# Design review: a minibinder for a Terrabacteria N-acetyltransferase

The site on this N-acetyltransferase from the Terrabacteria group posed a problem of mixed chemistry. A glycine-rich loop, with much of its polarity in the backbone, lay beside helices bearing aromatic, aliphatic and basic side chains. A binder had to cover nonpolar surface while compensating any polar groups it took away from water.

Target sequence: MGFIAEHNAIRYIDDKTGATLAEVTFPEMAPGVVQIDHTFVDESLRGQGIAGQLLARAANAIEAAGLRATPTCSYAVHWFAKHPERTELLADAEPPTSGSVQTTSGHRR

Starting binder, a helical protein of 73 residues: MISLEEFKRNLESDDPDFDAQMDFLREQVRSGSSAFPEGMEYMDSLYRSMSPKIYRIAQPLLREKREKILAEQ

The two are predicted to dock like this:
Amino acid sequence: MGFIAEHNAIRYIDDKTGATLAEVTFPEMAPGVVQIDHTFVDESLRGQGIAGQLLARAANAIEAAGLRATPTCSYAVHWFAKHPERTELLADAEPPTSGSVQTTSGHRR
Amino acid sequence: MISLEEFKRNLESDDPDFDAQMDFLREQVRSGSSAFPEGMEYMDSLYRSMSPKIYRIAQPLLREKREKILAEQ
Repeated sequence: MGFIAEHNAIRYIDDKTGATLAEVTFPEMAPGVVQIDHTFVDESLRGQGIAGQLLARAANAIEAAGLRATPTCSYAVHWFAKHPERTELLADAEPPTSGSVQTTSGHRR
Repeated sequence: MISLEEFKRNLESDDPDFDAQMDFLREQVRSGSSAFPEGMEYMDSLYRSMSPKIYRIAQPLLREKREKILAEQ
């Protein structure tokens, strides 16, 4: 059993069978921003803290790559709620009308 | 099915059972229980107490969850 980091995912693999028993995925949703959109833990692994370890590893990988994250699945939202020290990793949701440099027209896309 | 108190404890745990949470919420809607709005308000309060940045992300997702569950009736 072991954690494997991929480009857009952290997976927990059974070394004997090659089966993915748990995973978190974070595909790119915008330049520099990934969406943490899926967390799966096999029923056999429930109660062992695997989902929390997936999210911690995903957050570290996203931070190391210089990216920001938008959690949209229930576990990811909950994980960030329980880890306020990691909220700096979350993508900026603030509207661009306050503190962003815009064109002279002020139009927002 | 878990109770409202177990639902609240589950939300505060490090490893929540989100399937059990959804089952609880769906049953409260099916039965017309006041535990549905109470459970939804508890989730909203929990995320609001964390930080404005978390709450901005969580609030629309909670609204979508509530509406989806209600529409399934």

All structures here were modeled, and every binding effect is a prediction rather than a measurement. Each mutant was made from the best binder so far, called the reference, and compared with it.

## 1. Binder position 18

Mutant: tyrosine in place of Phe18; predicted classification: affinity-reducing. From the binder's second helix, phenylalanine had rested against target Ser74, Tyr75 and His78. Tyrosine kept Ser74 and Tyr75 but lost His78, suggesting that the ring shifted to accommodate the added hydroxyl. The starting design remained the reference.

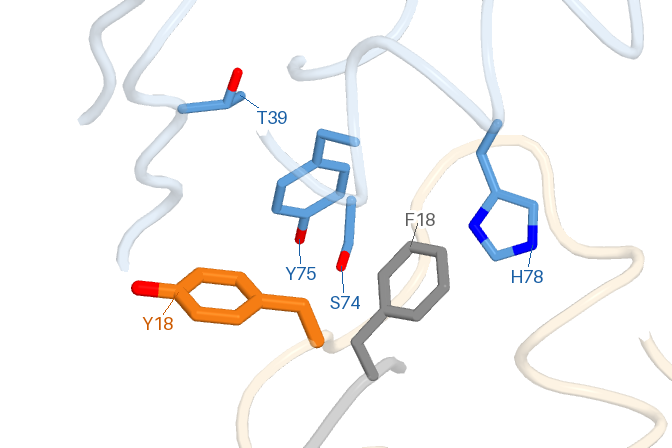
Tyrosine (orange) in place of binder Phe18 (gray), with target Thr39, Ser74, Tyr75 and His78 in blue. Throughout, dashed lines are the polar contacts of just the one model drawn; the text goes by what most predictions agree on, which may be fewer bonds.

## 2. Binder positions 11 and 61

On this prediction, valine in place of Leu11 and phenylalanine in place of Leu61 would make binding weaker. Leu11, in the first helix, had made a backbone hydrogen bond to target His78, while Leu61, in the fourth, had touched target Thr72. The mutant could not be placed reliably on the target, so the loss had no visible explanation. Both mutations were dropped.

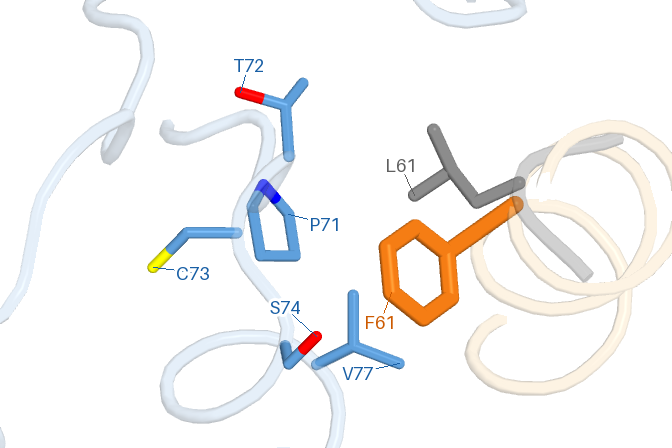
Phenylalanine in place of binder Leu61, with target Pro71, Thr72, Ser74 and Val77.

## 3. Binder position 15

In this binder, tyrosine in place of Asp15 left predicted binding about the same. This loop residue gave up a hydrogen bond to the backbone of target Gly47 and lay against target Ala51 and Tyr75 instead. Binder Leu61 also reached target Val77. The new packing may have offset the lost bond, and the reference kept aspartate.

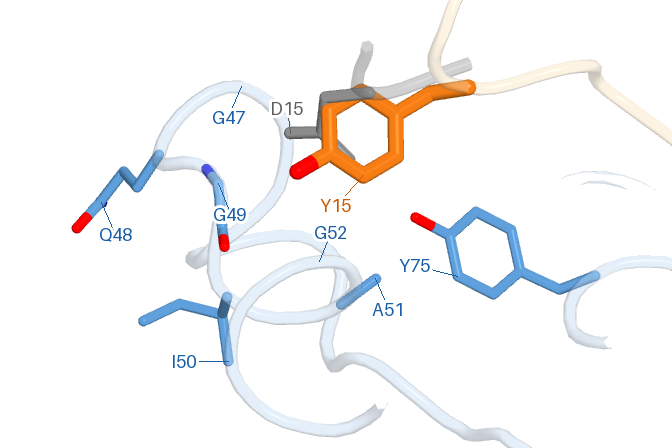
Tyrosine in place of binder Asp15, with target Gly47 through Gly52 and Tyr75.

## 4. Binder position 54

Mutant: tyrosine in place of Ile54; predicted classification: strongly affinity-reducing. This fourth-helix isoleucine had nestled among target Phe80, Ala81, Thr87 and Leu90. No dependable bound arrangement emerged with tyrosine, whose long, polar-tipped ring plausibly did not fit that largely nonpolar patch. Isoleucine stayed.

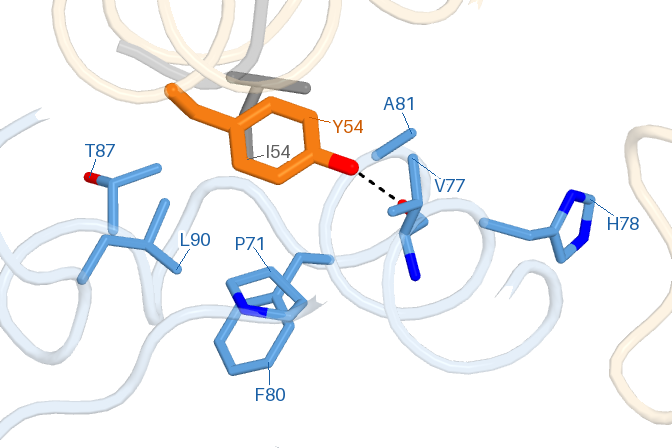
Tyrosine in place of binder Ile54, with target Phe80, Ala81, Thr87 and Leu90.

## 5. Binder position 44

On this prediction, glutamate in place of Asp44 would make binding essentially no different. Neither residue made a lasting contact with the target from this third-helix position. Lengthening the side chain at the same charge apparently changed little, and the mutation was not kept.

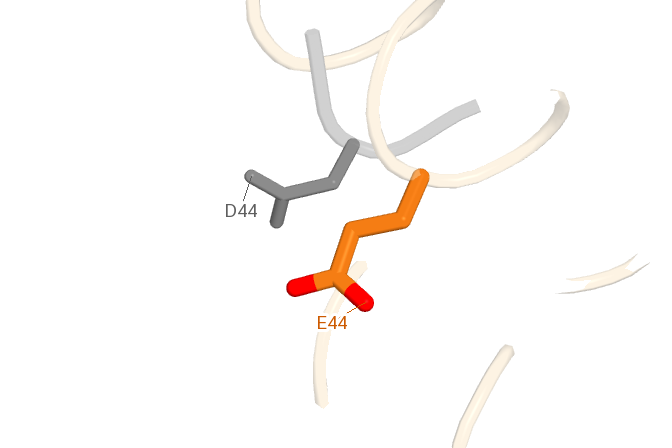
Glutamate in place of binder Asp44, with no target residue near enough to be drawn.

## 6. Binder positions 15 and 59

In this binder, glutamate in place of Asp15 together with lysine in place of Gln59 boosted predicted binding. Aspartate had bonded only to the backbone of target Gly47. Glutamate hydrogen-bonded to the backbones of target Gly47, Gly49 and Ile50 and lay against Gly49. Its extra methylene probably carried the carboxylate further into the loop, where backbone amides could cradle an anion.

Position 59, in the fourth helix, had no persistent target contact before or after, although the pairing left its contribution unresolved. Binder Lys53 gained contact with target Thr87, and binder Lys65 lost its hydrogen bond to target Ser74. The double mutant became the reference.

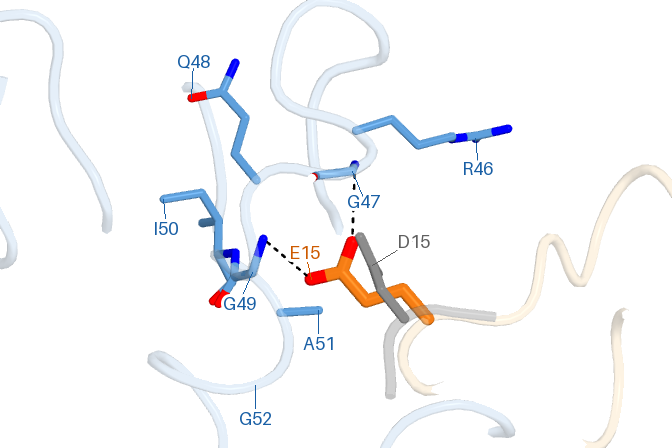
Glutamate in place of binder Asp15, with target Arg46 through Gly52.

## 7. Binder positions 14 and 18

Mutant: leucine in place of Asp14 and methionine in place of Phe18; predicted classification: strongly affinity-reducing. The loop aspartate had formed a salt bridge with target Lys82, and phenylalanine had covered target Ser74, Tyr75 and His78. The mutant's placement was uncertain. Losing the charge, the ring or both could have been responsible, and neither mutation was retained.

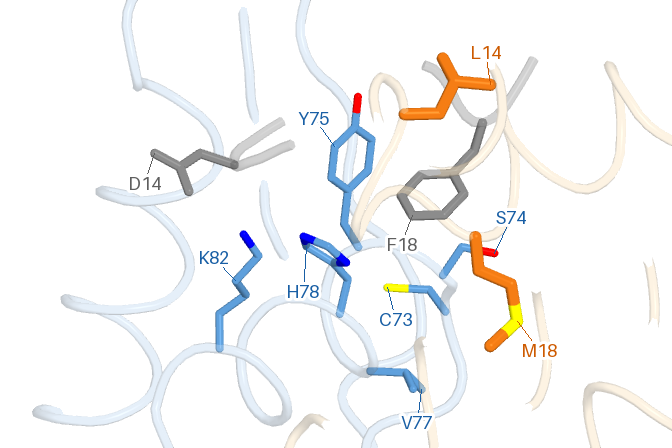
Leucine in place of binder Asp14 and methionine in place of Phe18, laid onto the reference's pose, with target Ser74, Tyr75, His78 and Lys82.

## 8. Binder position 47

On this prediction, lysine in place of Tyr47 would make binding much weaker. The third-helix tyrosine had leaned on target Val77 and Ala81, which offer nothing to compensate a buried charge. That mismatch was a plausible cause, though the mutant gave no trustworthy complex to inspect. The reference was unchanged.

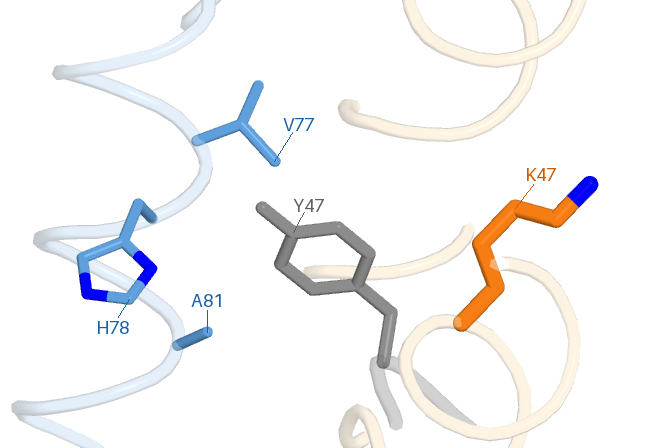
Lysine in place of binder Tyr47, laid onto the reference's pose, with target Val77, His78 and Ala81.

## 9. Binder position 53

In this binder, arginine in place of Lys53 did not appreciably alter predicted binding. From the fourth helix, lysine had touched target Thr87 and Leu90 and hydrogen-bonded to the Thr87 backbone. Arginine lost that bond and lay against target Thr87 and Ala93, while binder Ile57 gained target Asp92. The exchange appeared roughly even, and lysine stayed.

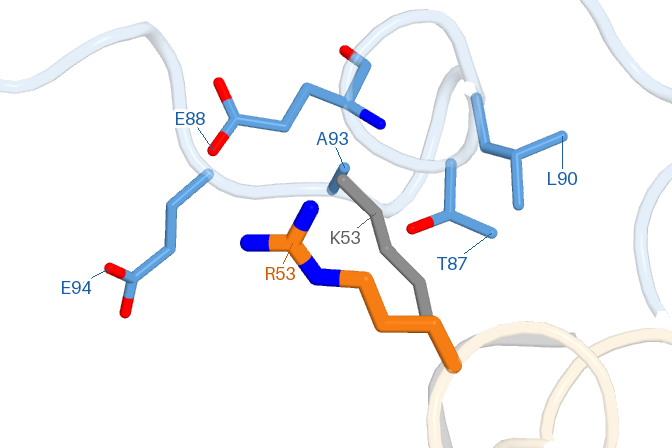
Arginine in place of binder Lys53, with target Thr87, Leu90 and Ala93.

## 10. Binder position 60

Mutant: arginine in place of Pro60; predicted classification: strongly affinity-enhancing. Proline had only grazed target Pro95, whereas arginine packed against it. Binder Glu15 gained target Ala51, binder Leu61 moved from target Thr72 to Val77, and binder Lys65 recovered its hydrogen bond to target Ser74. Binder Tyr47 lost contact with target Val77.

Proline lacks the amide hydrogen needed for regular helical bonding, so replacing it within the fourth helix may have mattered as much as the new contact. This mutant became the reference.

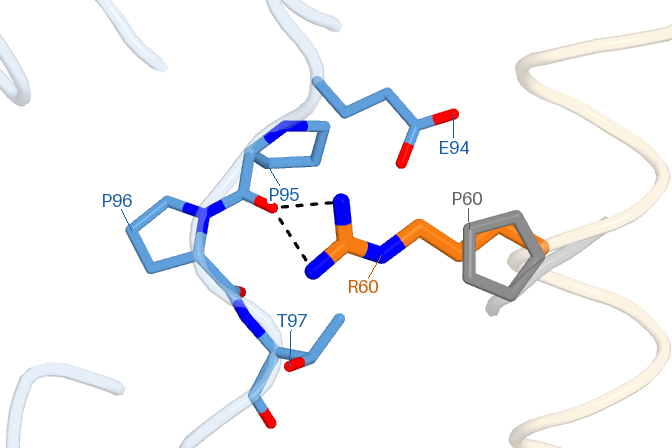
Arginine in place of binder Pro60, with target Glu94, Pro95, Pro96 and Thr97.

## 11. Binder positions 47 and 60

On this prediction, phenylalanine in place of Tyr47 and proline in place of Arg60 would make binding much weaker. Phenylalanine kept target Ala81 and added Val77, and the backbone of binder Leu11 bonded to target His78. Proline, however, lost target Pro95, and the contacts just gained by binder Glu15, Leu61 and Lys65 disappeared. This reversal of mutant 10 pointed to proline, leaving the effect of phenylalanine alone unknown. Neither was kept.

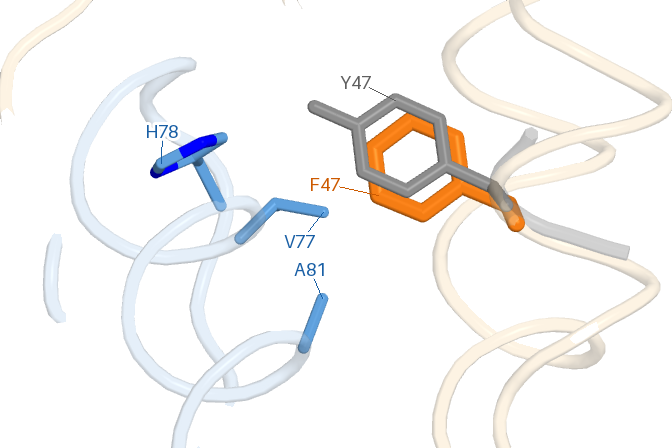
Phenylalanine in place of binder Tyr47, with target Val77, His78 and Ala81.

## 12. Binder position 61

In this binder, glutamine in place of Leu61 sharply reduced predicted binding. Leucine had sat against target Ser74 and Val77. Glutamine kept Val77, lost Ser74 and hydrogen-bonded to the backbone of target Thr72. The new bond probably did not repay the cost of stripping water from an amide, and leucine was retained.

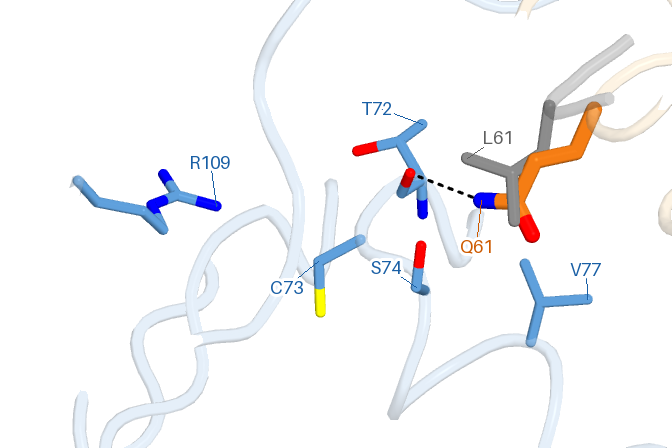
Glutamine in place of binder Leu61, with target Thr72, Ser74 and Val77.

## 13. Binder position 61

Mutant: asparagine in place of Leu61; predicted classification: affinity-reducing. This shorter amide also bonded to the target's Thr72 backbone and kept Val77 but not Ser74. Binder Ile57 gained target Val77, while binder Glu15 and Arg60 lost target Ala51 and Pro95, respectively. The result again suggested a preference for leucine over an amide, although the contacts did not explain why asparagine cost less than glutamine. The reference stood.

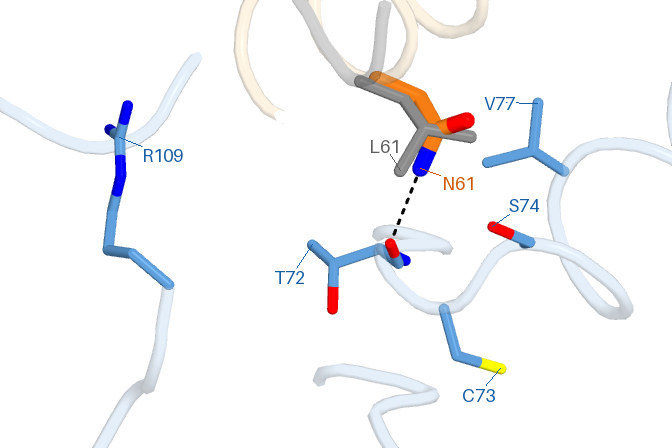
Asparagine in place of binder Leu61, with target Thr72, Ser74 and Val77.

## 14. Binder position 46

On this prediction, phenylalanine in place of Leu46 would make binding stronger. Leucine, in the third helix, had not consistently reached the target, but phenylalanine met target His78. A broad aromatic ring plausibly made a good partner for the flat imidazole. Binder Leu11 also regained its backbone hydrogen bond to that histidine, and binder Tyr47 regained target Val77. The mutation was carried into a new reference.

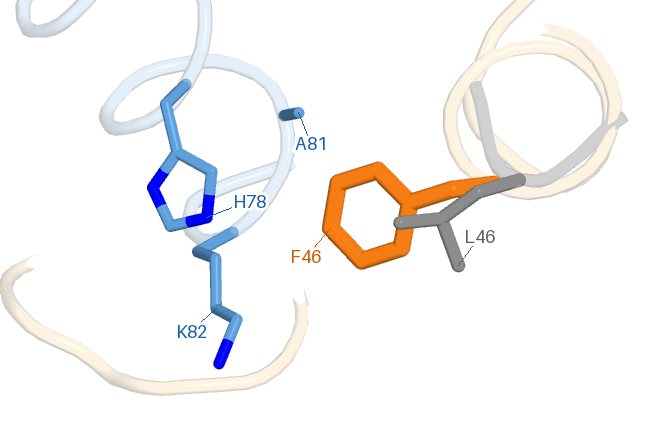
Phenylalanine in place of binder Leu46, with target His78, Ala81 and Lys82.

## 15. Binder position 11

In this binder, alanine in place of Leu11 left predicted binding essentially unaltered. The backbone hydrogen bond to target His78 gave way to a glancing contact. Binder Tyr47 hydrogen-bonded to that histidine instead but lost target Val77, and binder Ser13 lost its backbone bond to target Lys82. The leucine side chain seemed dispensable, but alanine offered no advantage and was not adopted.

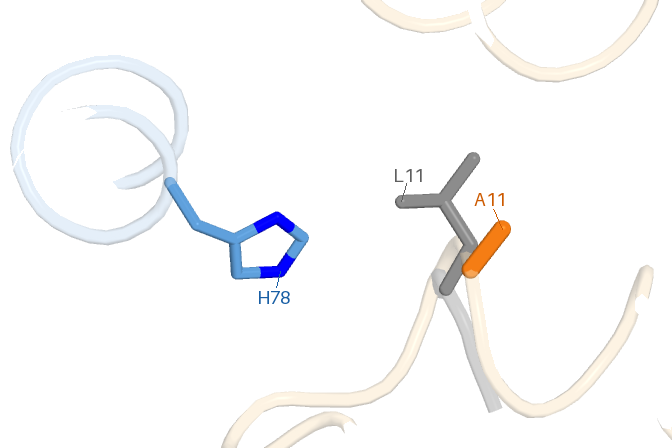
Alanine in place of binder Leu11, with target His78.

## 16. Binder positions 15 and 50

Mutant: aspartate in place of Glu15 and leucine in place of Met50; predicted classification: affinity-reducing. Aspartate merely brushed the glycine-rich loop, without glutamate's bonds to target Gly47, Gly49 and Ile50. At loop position 50, leucine touched target Ala81 as methionine had. Binder Asp14 gained a backbone bond to target Tyr75, while binder Tyr47 and Lys53 lost target Val77 and Thr87, respectively. The shorter acid was a likely cause, consistent with mutant 6, but was not isolated. Both mutations were discarded.

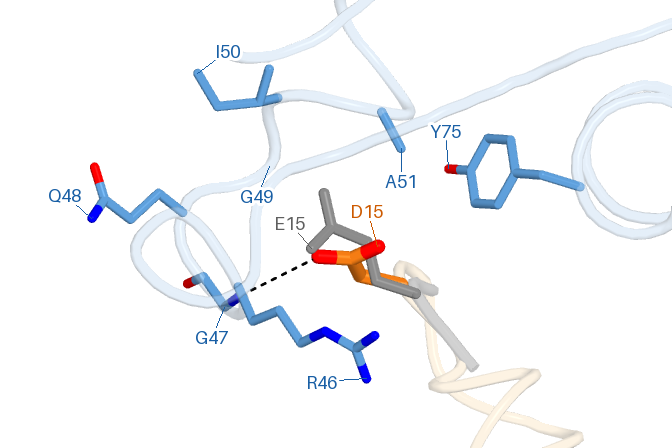
Aspartate in place of binder Glu15, with target Arg46 through Ala51 and Tyr75.

## 17. Binder positions 14 and 53

On this prediction, tyrosine in place of Asp14 and histidine in place of Lys53 would make binding much weaker. Tyrosine forfeited the salt bridge to target Lys82 and found no stable substitute. Lysine had packed against target Thr87 and Leu90 and bonded to the Leu90 backbone, whereas histidine only skimmed that region. Binder Ser13 and Glu15 also lost hydrogen bonds to target Lys82 and Gly47, respectively. Either mutation could have done the damage, and neither was kept.

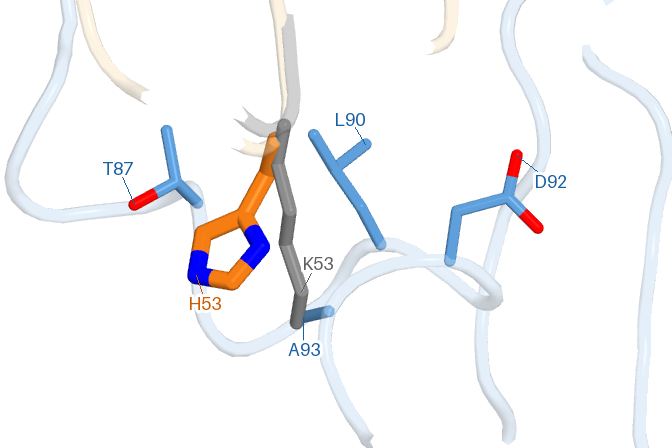
Histidine in place of binder Lys53, with target Thr87, Leu90, Asp92 and Ala93.

## 18. Binder position 18

In this binder, threonine in place of Phe18 reduced predicted binding. Threonine still touched target Ser74 but no longer reached Tyr75 or His78. The small, branched side chain apparently could not span the surface covered by the phenyl ring, so phenylalanine remained.

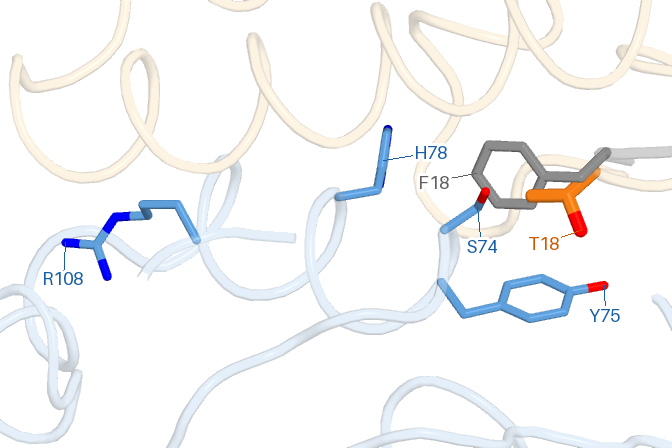
Threonine in place of binder Phe18, with target Ser74, Tyr75, His78 and Arg108.

## 19. Binder positions 12 and 65

Mutant: aspartate in place of Glu12 and methionine in place of Lys65; predicted classification: affinity-reducing. Position 12, in the first helix, kept its backbone hydrogen bond to target Lys82. In the fourth helix, methionine lacked a side-chain donor and lost lysine's bond to target Ser74. Binder Lys53 also lost target Thr87. The missing bond offered a plausible explanation, though the mutations were not tested separately. The reference was retained.

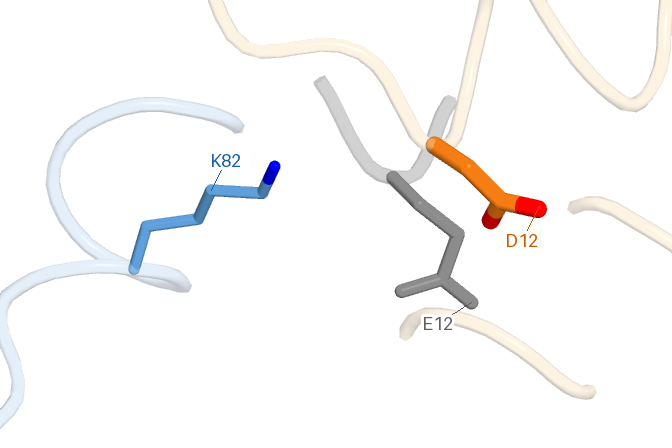
Aspartate in place of binder Glu12, with target Lys82.

## The resulting design and what the predictions favor

Mutant 14 was the best design overall and was predicted to bind far better than the start, with a confidently modeled interface. It carried glutamate in place of Asp15, phenylalanine in place of Leu46, lysine in place of Gln59 and arginine in place of Pro60.

Final sequence: MISLEEFKRNLESDEPDFDAQMDFLREQVRSGSSAFPEGMEYMDSFYRSMSPKIYRIAKRLLREKREKILAEQ

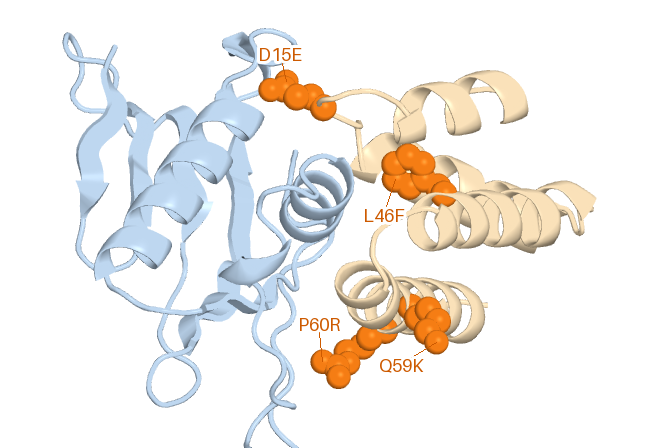
The final complex, with the target in pale blue, the binder in pale orange and the side chains that differ from the start as orange spheres.

The predictions favor closely fitted nonpolar packing on the target's helical surface. Binder Phe18 and Phe46 met target His78, and binder Tyr47 covered target Val77 and Ala81. Binder Ile54, Ile57 and Leu61 together supplied aliphatic contacts across target Pro71, Val77, Phe80, Ala81 and Leu90.

Around that core, they favor an acidic binder loop, with Glu15 long enough to reach the backbone of the target's glycine-rich loop, and Asp14 and Asp17 paired with target Lys82 and Arg46. They also favor a long basic residue at binder position 53 and probably a hydrogen-bond donor at 65. Much of the evidence for these polar preferences came from paired mutations, and Asp17 was never varied. At binder position 60 they strongly favor arginine over proline, possibly for the helix's sake, since its packing against target Pro95 was not among the final contacts.

The predictions argue against that proline, against tyrosine or threonine at binder position 18, and against lysine at 47 or tyrosine at 54. They also disfavor an amide at binder position 61, even when it brings a new hydrogen bond.